# A nanobody against a Rap1a immunity protein domain

The target, a Rap1a immunity protein domain-containing protein from Sphingomonas, offers a largely helical surface where hydrophobic side chains lie among charged ones. A binder must cover the former without stranding the latter away from water. All structures and outcomes here are computed, and none comes from an experiment.

Target sequence: MKTILMAVALTVTLASPANAAMDVNTFLTKVAALKAKGMRALFSSDIGLLKREAGAAVTQIDAEKKARAKAGQPPLYCSPEGKKMSSDEMIAGLQEIPAAQRGMSLKDGFLRVIARRNPCP

Starting nanobody: QVQLQESGGGLVMTGGSLRLSCAVSGRTFSLDLYAWFRQAPGKEREFVSGMVEIFNLAYSADSVKDRFTISRDKTKNTVYLQMNSLKPEDTAVYYCAARNTSGAPDSDYAVEGFYWGQGTQVTVSS

Folding the sequences together gives this model.
Amino acid sequence: MKTILMAVALTVTLASPANAAMDVNTFLTKVAALKAKGMRALFSSDIGLLKREAGAAVTQIDAEKKARAKAGQPPLYCSPEGKKMSSDEMIAGLQEIPAAQRGMSLKDGFLRVIARRNPCP
Amino acid sequence: QVQLQESGGGLVMTGGSLRLSCAVSGRTFSLDLYAWFRQAPGKEREFVSGMVEIFNLAYSADSVKDRFTISRDKTKNTVYLQMNSLKPEDTAVYYCAARNTSGAPDSDYAVEGFYWGQGTQVTVSS
């Protein structure tokens, strides 16, 4: 009597997508840890990481702004042409977000700060 | 492809002030860390002051803290070192340095990937 080996079906588990953009809480935690290093902060690899994450967030906001304008949709914020926000202003604004809400993406956090400080009429 | 040119060195009396300049040119769009180092005769090159504009990080070595200030003019792409209350022990060749922090290793005073200027002599007399 031949026992038929049941072929174990190879279930392809869905691989988790690459990690999403950094959230506000993680960003603020890493900025605080960086500043706590004092002079050694200047040589930390976290500067490059945080710069890339902030840049990606800004790029996403700019892309959304352009897409809304093209679609004739109302803007998410109204800032004067050429106005720029310093990193200190942005960090302070993110710190005003209640801790329970800091699970939002860095892009959404940046947008909230920009929109609060640049409301549309 | 990055070039750094220091200027503003010279002879100054104890208690005097001097402002060093560093013109940064070439493929500079990715540079985000700017620093000054110095080397006195018979000594190793040492960190003086540095800055990363993102997050407003700027620090000076304890020996020059409160006397030396690093700054940058983005429109001129020029880095400055304001040196006040100069002392004879500040006598050295001062070097401007710059780098991209992306992908840099995490280590103390890592000099890998820095572009360097040729240096400018500062001499503080009694």

Numbering runs sequentially along each chain, not by an antibody scheme. All mutations are in the binder, and each mutant is built on and compared with the best design so far.

1. The first mutant carries F55M, S102K, D106E and F114V. In CDR2, F55 lies against target F27, V31 and L50; in CDR3, F114 meets target F43, while S102 and D106 graze the surface. Predicted affinity is much lower, and no reliable binding mode emerges. Replacing both aromatic rings may cost hydrophobic contact, but the individual effects cannot be separated.

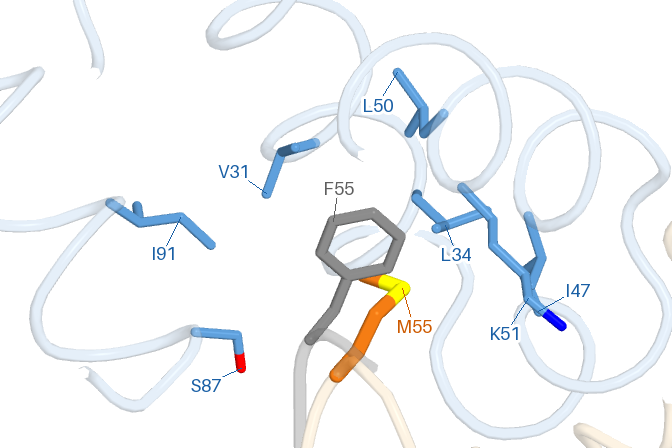
F55M overlaid on the earlier pose near target V31, L34 and L50, with the old side chain gray, the new orange and target residues blue. These views use one predicted model apiece and draw its polar contacts as dashes; the text follows the consensus of the predictions, so the two can differ.

2. I54F, F55N, Y59K and T101I replace residues touching, respectively, target K51, the F27/V31/L50 patch, G38/M39/L42 and I47. The combination is expected to hurt greatly, leaving the pose uncertain. An amide at 55 and a charge at 59 plausibly suit their nonpolar surroundings poorly.

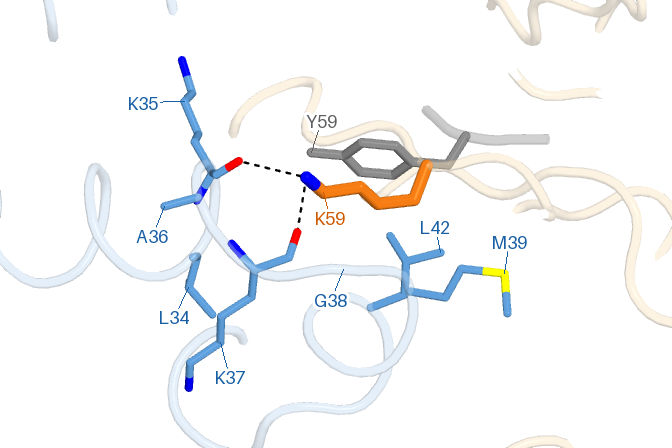
Y59K beside target G38, M39 and L42.

3. V52A and I54F alter CDR2 contacts with target I47 and K51, while E112Q changes a CDR3 residue with no steady partner. Predicted affinity is higher, and all three are kept. A52 still meets I47; F54 touches K51 and A54 and forms a backbone hydrogen bond to target S87. The larger ring may cover the helix better, although binder D32 loses its salt bridge to K51.

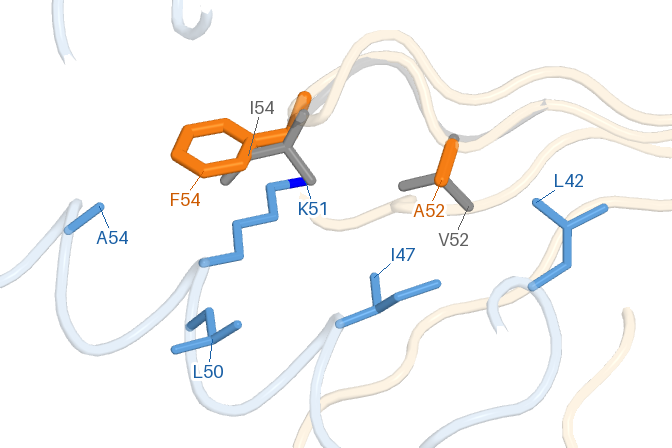
I54F and V52A near target I47, K51 and A54.

4. S30G, F55K and L57Y come next. S30 has no steady contact, F55 now rests on target L34, I47 and L50, and L57 touches L34. The mutant is predicted to destabilize the complex severely and cannot be placed reliably. Burying lysine among aliphatic side chains is a likely cost, and tyrosine may crowd its neighbors.

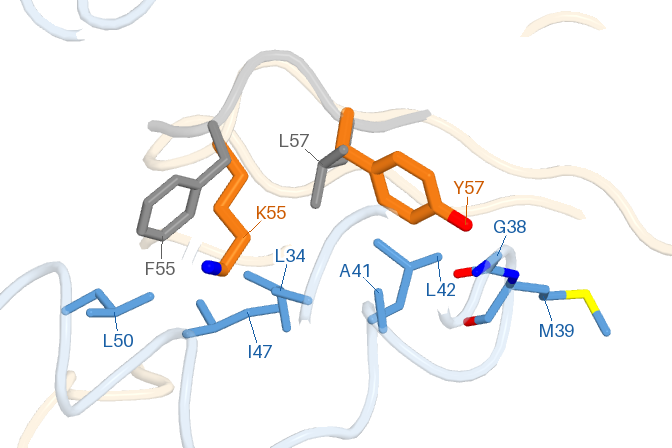
F55K and L57Y overlaid on the earlier pose near target L34, I47 and L50.

5. M51L, N56I and F114A affect a light contact with target L42, a hydrogen bond to target D88 and a light contact with target F43. Predicted affinity falls sharply. L51 still grazes L42, but A114 and framework F47 lose hold of F43. I56 lies against D88 without a side-chain donor, probably a poor environment for a carboxylate.

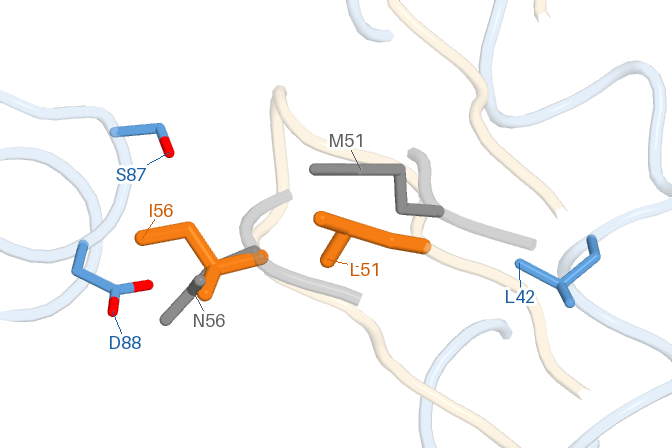
N56I and M51L with target L42, S87 and D88.

6. L31I and Y34L in CDR1 accompany P105S and F114Y in CDR3. L31 hydrogen-bonds through its backbone to target K51, Y34 has no steady contact, and P105 and F114 brush target S45 and F43. The set is expected to help and is carried forward. I31 keeps the bond, and binder L33, F54 and T101 gain contacts with target F43, S87 and G48. Gains at unchanged positions suggest that the loops settle differently.

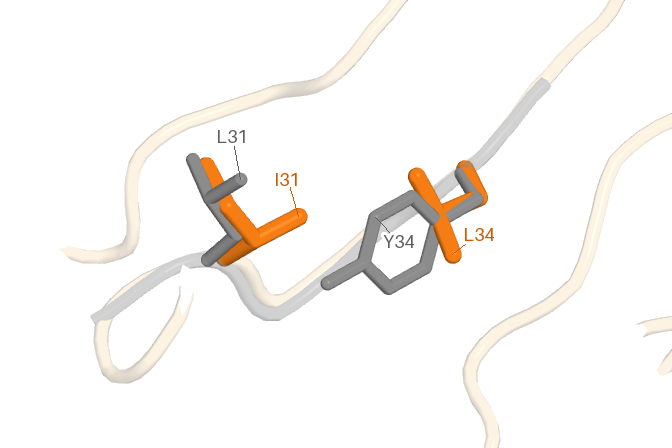
L31I and Y34L, with no target residue close enough to draw.

7. D32V, G50D, S105T and Y109L are combined. D32 contacts target I47, G50 grazes target L42, and S105 and Y109 meet target F43, the serine only lightly. Predicted binding is far weaker, with no dependable pose. Position 50 may lack room for a side chain, especially a charged one beside leucine.

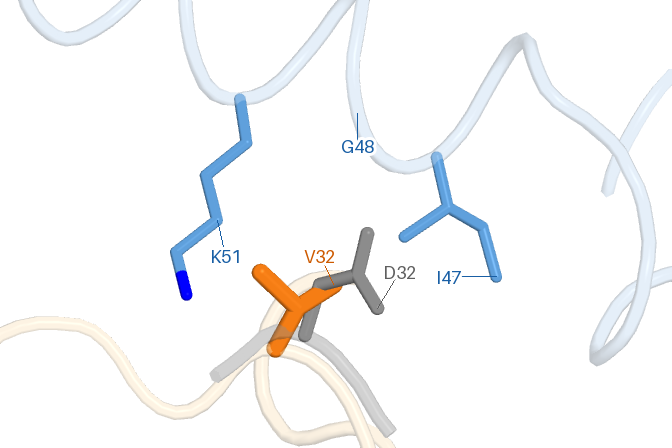
D32V overlaid on the earlier pose near target I47, G48 and K51.

8. This mutant introduces F55L, S102R and D106G. F55 sits on target V31, L34, I47 and L50, S102 has no steady partner, and D106 hydrogen-bonds to target S45. The changes are predicted to stabilize the complex, and all are retained. L55 touches the same patch lightly, R102 lies against target R52, and binder D32 gains a hydrogen bond to the target G48 backbone. These gains may outweigh the lost S45 bonds. The contacts do not explain why this succeeds where the similar substitutions of mutant 1 do not.

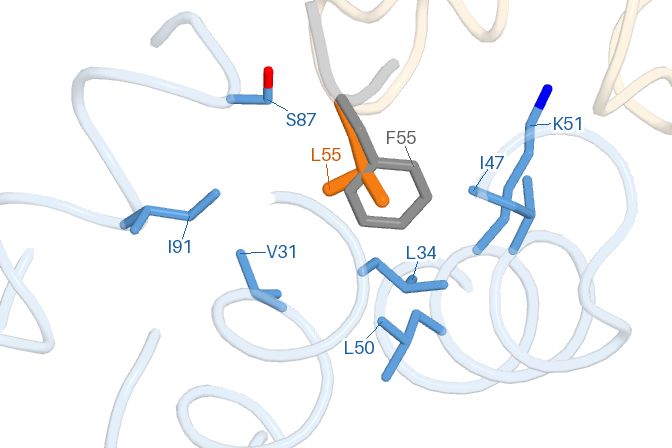
F55L among target V31, L34, I47 and L50.

9. M51H, G106N and Y109R replace residues that graze target L42, graze target F43 and rest on F43, respectively. Predicted affinity is lower. N106 hydrogen-bonds to the target backbone at F43 and S45, but H51 and R109 find no steady partners, and binder N56 loses its bond to target D88. The added bonds apparently fail to compensate.

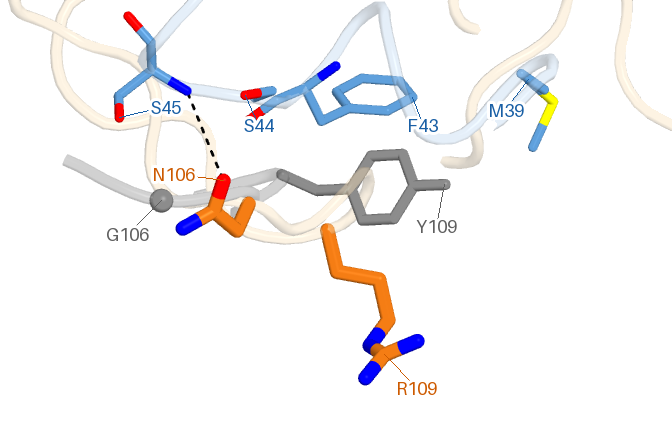
G106N and Y109R near target F43, S44 and S45.

10. N56G, R102P and S107T alter the partners of target D88, R52 and, marginally, F43. Together they are expected to hurt. G56 leaves D88, P102 only skims R52, and binder D32 releases target G48. As in mutant 5, losing the asparagine's hydrogen bond may contribute.

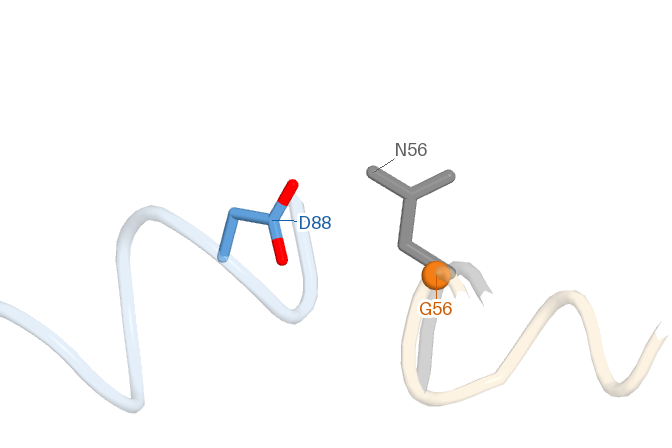
N56G near target D88.

11. F29S, S30D and Y109G follow. F29 makes a backbone hydrogen bond to target K51, S30 has no steady contact, and Y109 rests on target F43. Predicted affinity is essentially unchanged, and the mutations are not kept. S29 preserves the bond, which needs no particular side chain. G109 loses F43, suggesting that this ring is dispensable and is not the main cause of the losses in mutants 7 and 9.

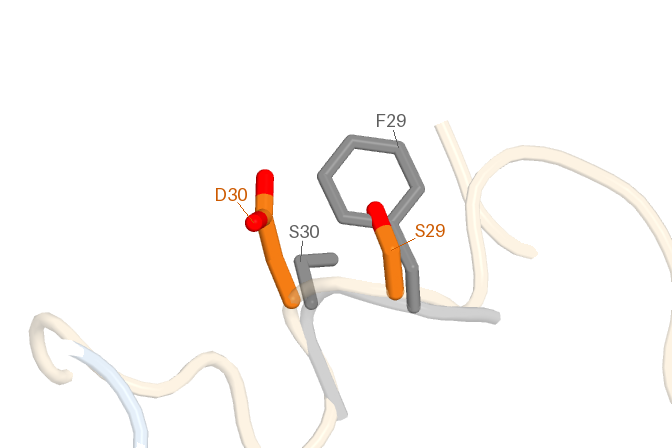
F29S and S30D, with no target residue close enough to draw.

12. G50V, Y59V and S105D change the residue grazing target L42, the ring covering target G38, M39 and L42, and a serine near target S45. A large loss of affinity is predicted, and the pose becomes uncertain. Valine may be too bulky at 50 yet too short at 59.

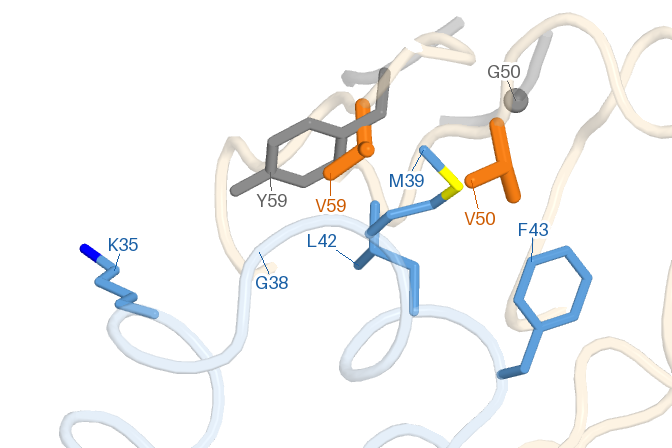
Y59V and G50V near target G38, M39 and L42.

13. I31M, L57G and S107I are tried together. I31 bonds through its backbone to target K51, L57 brushes target K35, A41, L42 and I47, and S107 skims target F43. The modelled complex is strongly destabilized, without a trustworthy pose. Such modest contacts hardly explain this, though glycine could loosen CDR2.

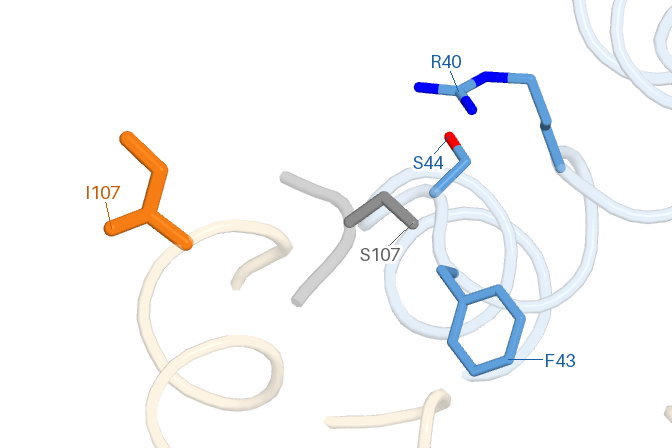
S107I overlaid on the earlier pose near target R40, F43 and S44.

14. T28W, G50I, L57Y and Y59I replace a threonine grazing target K51 and three CDR2 residues around target L42. Predicted affinity drops steeply, and no convincing placement remains. Every new side chain is largely hydrophobic, so shape probably matters here more than greasiness.

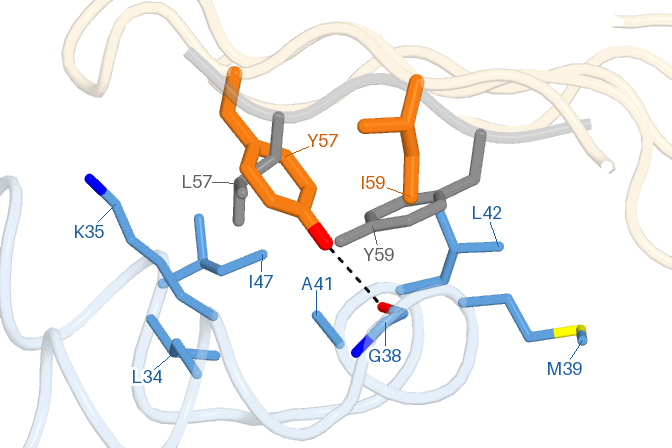
L57Y and Y59I near target L34, M39 and L42.

15. L55Q, L57S and Y109F modify both leucines lightly touching the surface around target I47, and the ring on target F43. This is expected to hurt badly, with the binding mode unresolved. Since even glycine is tolerated at 109 in mutant 11, the polar CDR2 substitutions are the likelier cause.

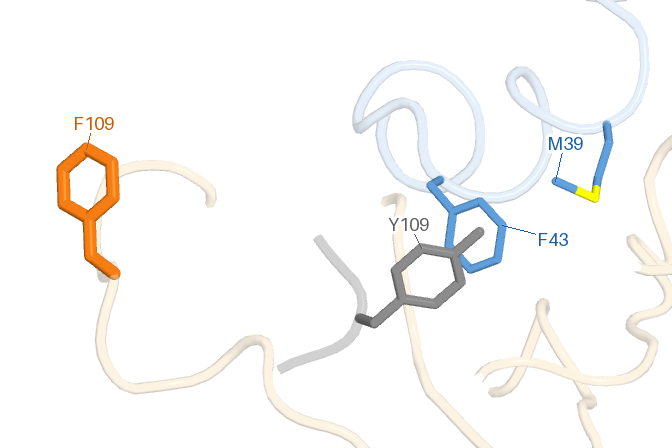
Y109F overlaid on the earlier pose beside target M39 and F43.

16. Y59E, R99V and G106Y change the ring over target G38, M39 and L42, an arginine hydrogen-bonded to the L42 backbone, and a glycine grazing target F43. Predicted affinity is far lower, and the pose is again unreliable. Glutamate suits this nonpolar patch poorly and valine cannot supply arginine's hydrogen bond, so either may contribute.

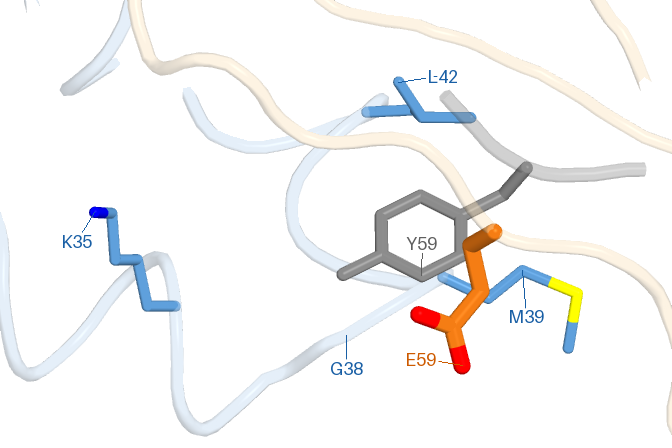
Y59E beside target G38, M39 and L42.

The best design overall is mutant 8, which also carries the mutations of mutants 3 and 6. Its interface is modelled with confidence, and its predicted affinity is much higher than at the start.

Final nanobody: QVQLQESGGGLVMTGGSLRLSCAVSGRTFSIDLLAWFRQAPGKEREFVSGMAEFLNLAYSADSVKDRFTISRDKTKNTVYLQMNSLKPEDTAVYYCAARNTRGASGSDYAVQGYYWGQGTQVTVSS

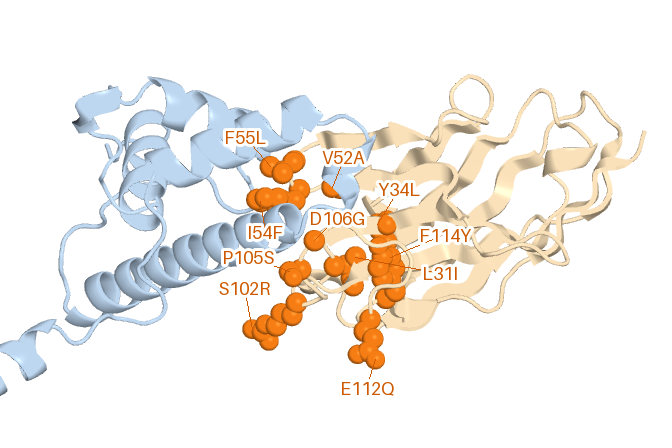
The final complex, with the target pale blue, the binder pale orange and side chains differing from the start as orange spheres.

The predictions favor aromatic cover on two patches: binder F47 and Y59 around target M39 and L42, and binder F54 across target F27, L50, K51 and A54. Between them, they favor leucines at binder 55 and 57, a small residue at 52 and glycine at 50. Polar groups are favored where they have partners: binder N56 with target D88, binder D32 and R99 with the target backbone at G48 and L42, and the CDR1 backbone with target K51. Binder T101 and R102 add contact with target R52, while side chains at 29, 30 and 109 appear flexible in their requirements.

Because mutations always come in groups, these preferences remain inferences. The predictions argue against polar or charged replacements at binder 55 and 59, removing the ring at 59, enlarging G50, replacing L57 and giving up the hydrogen bond from N56.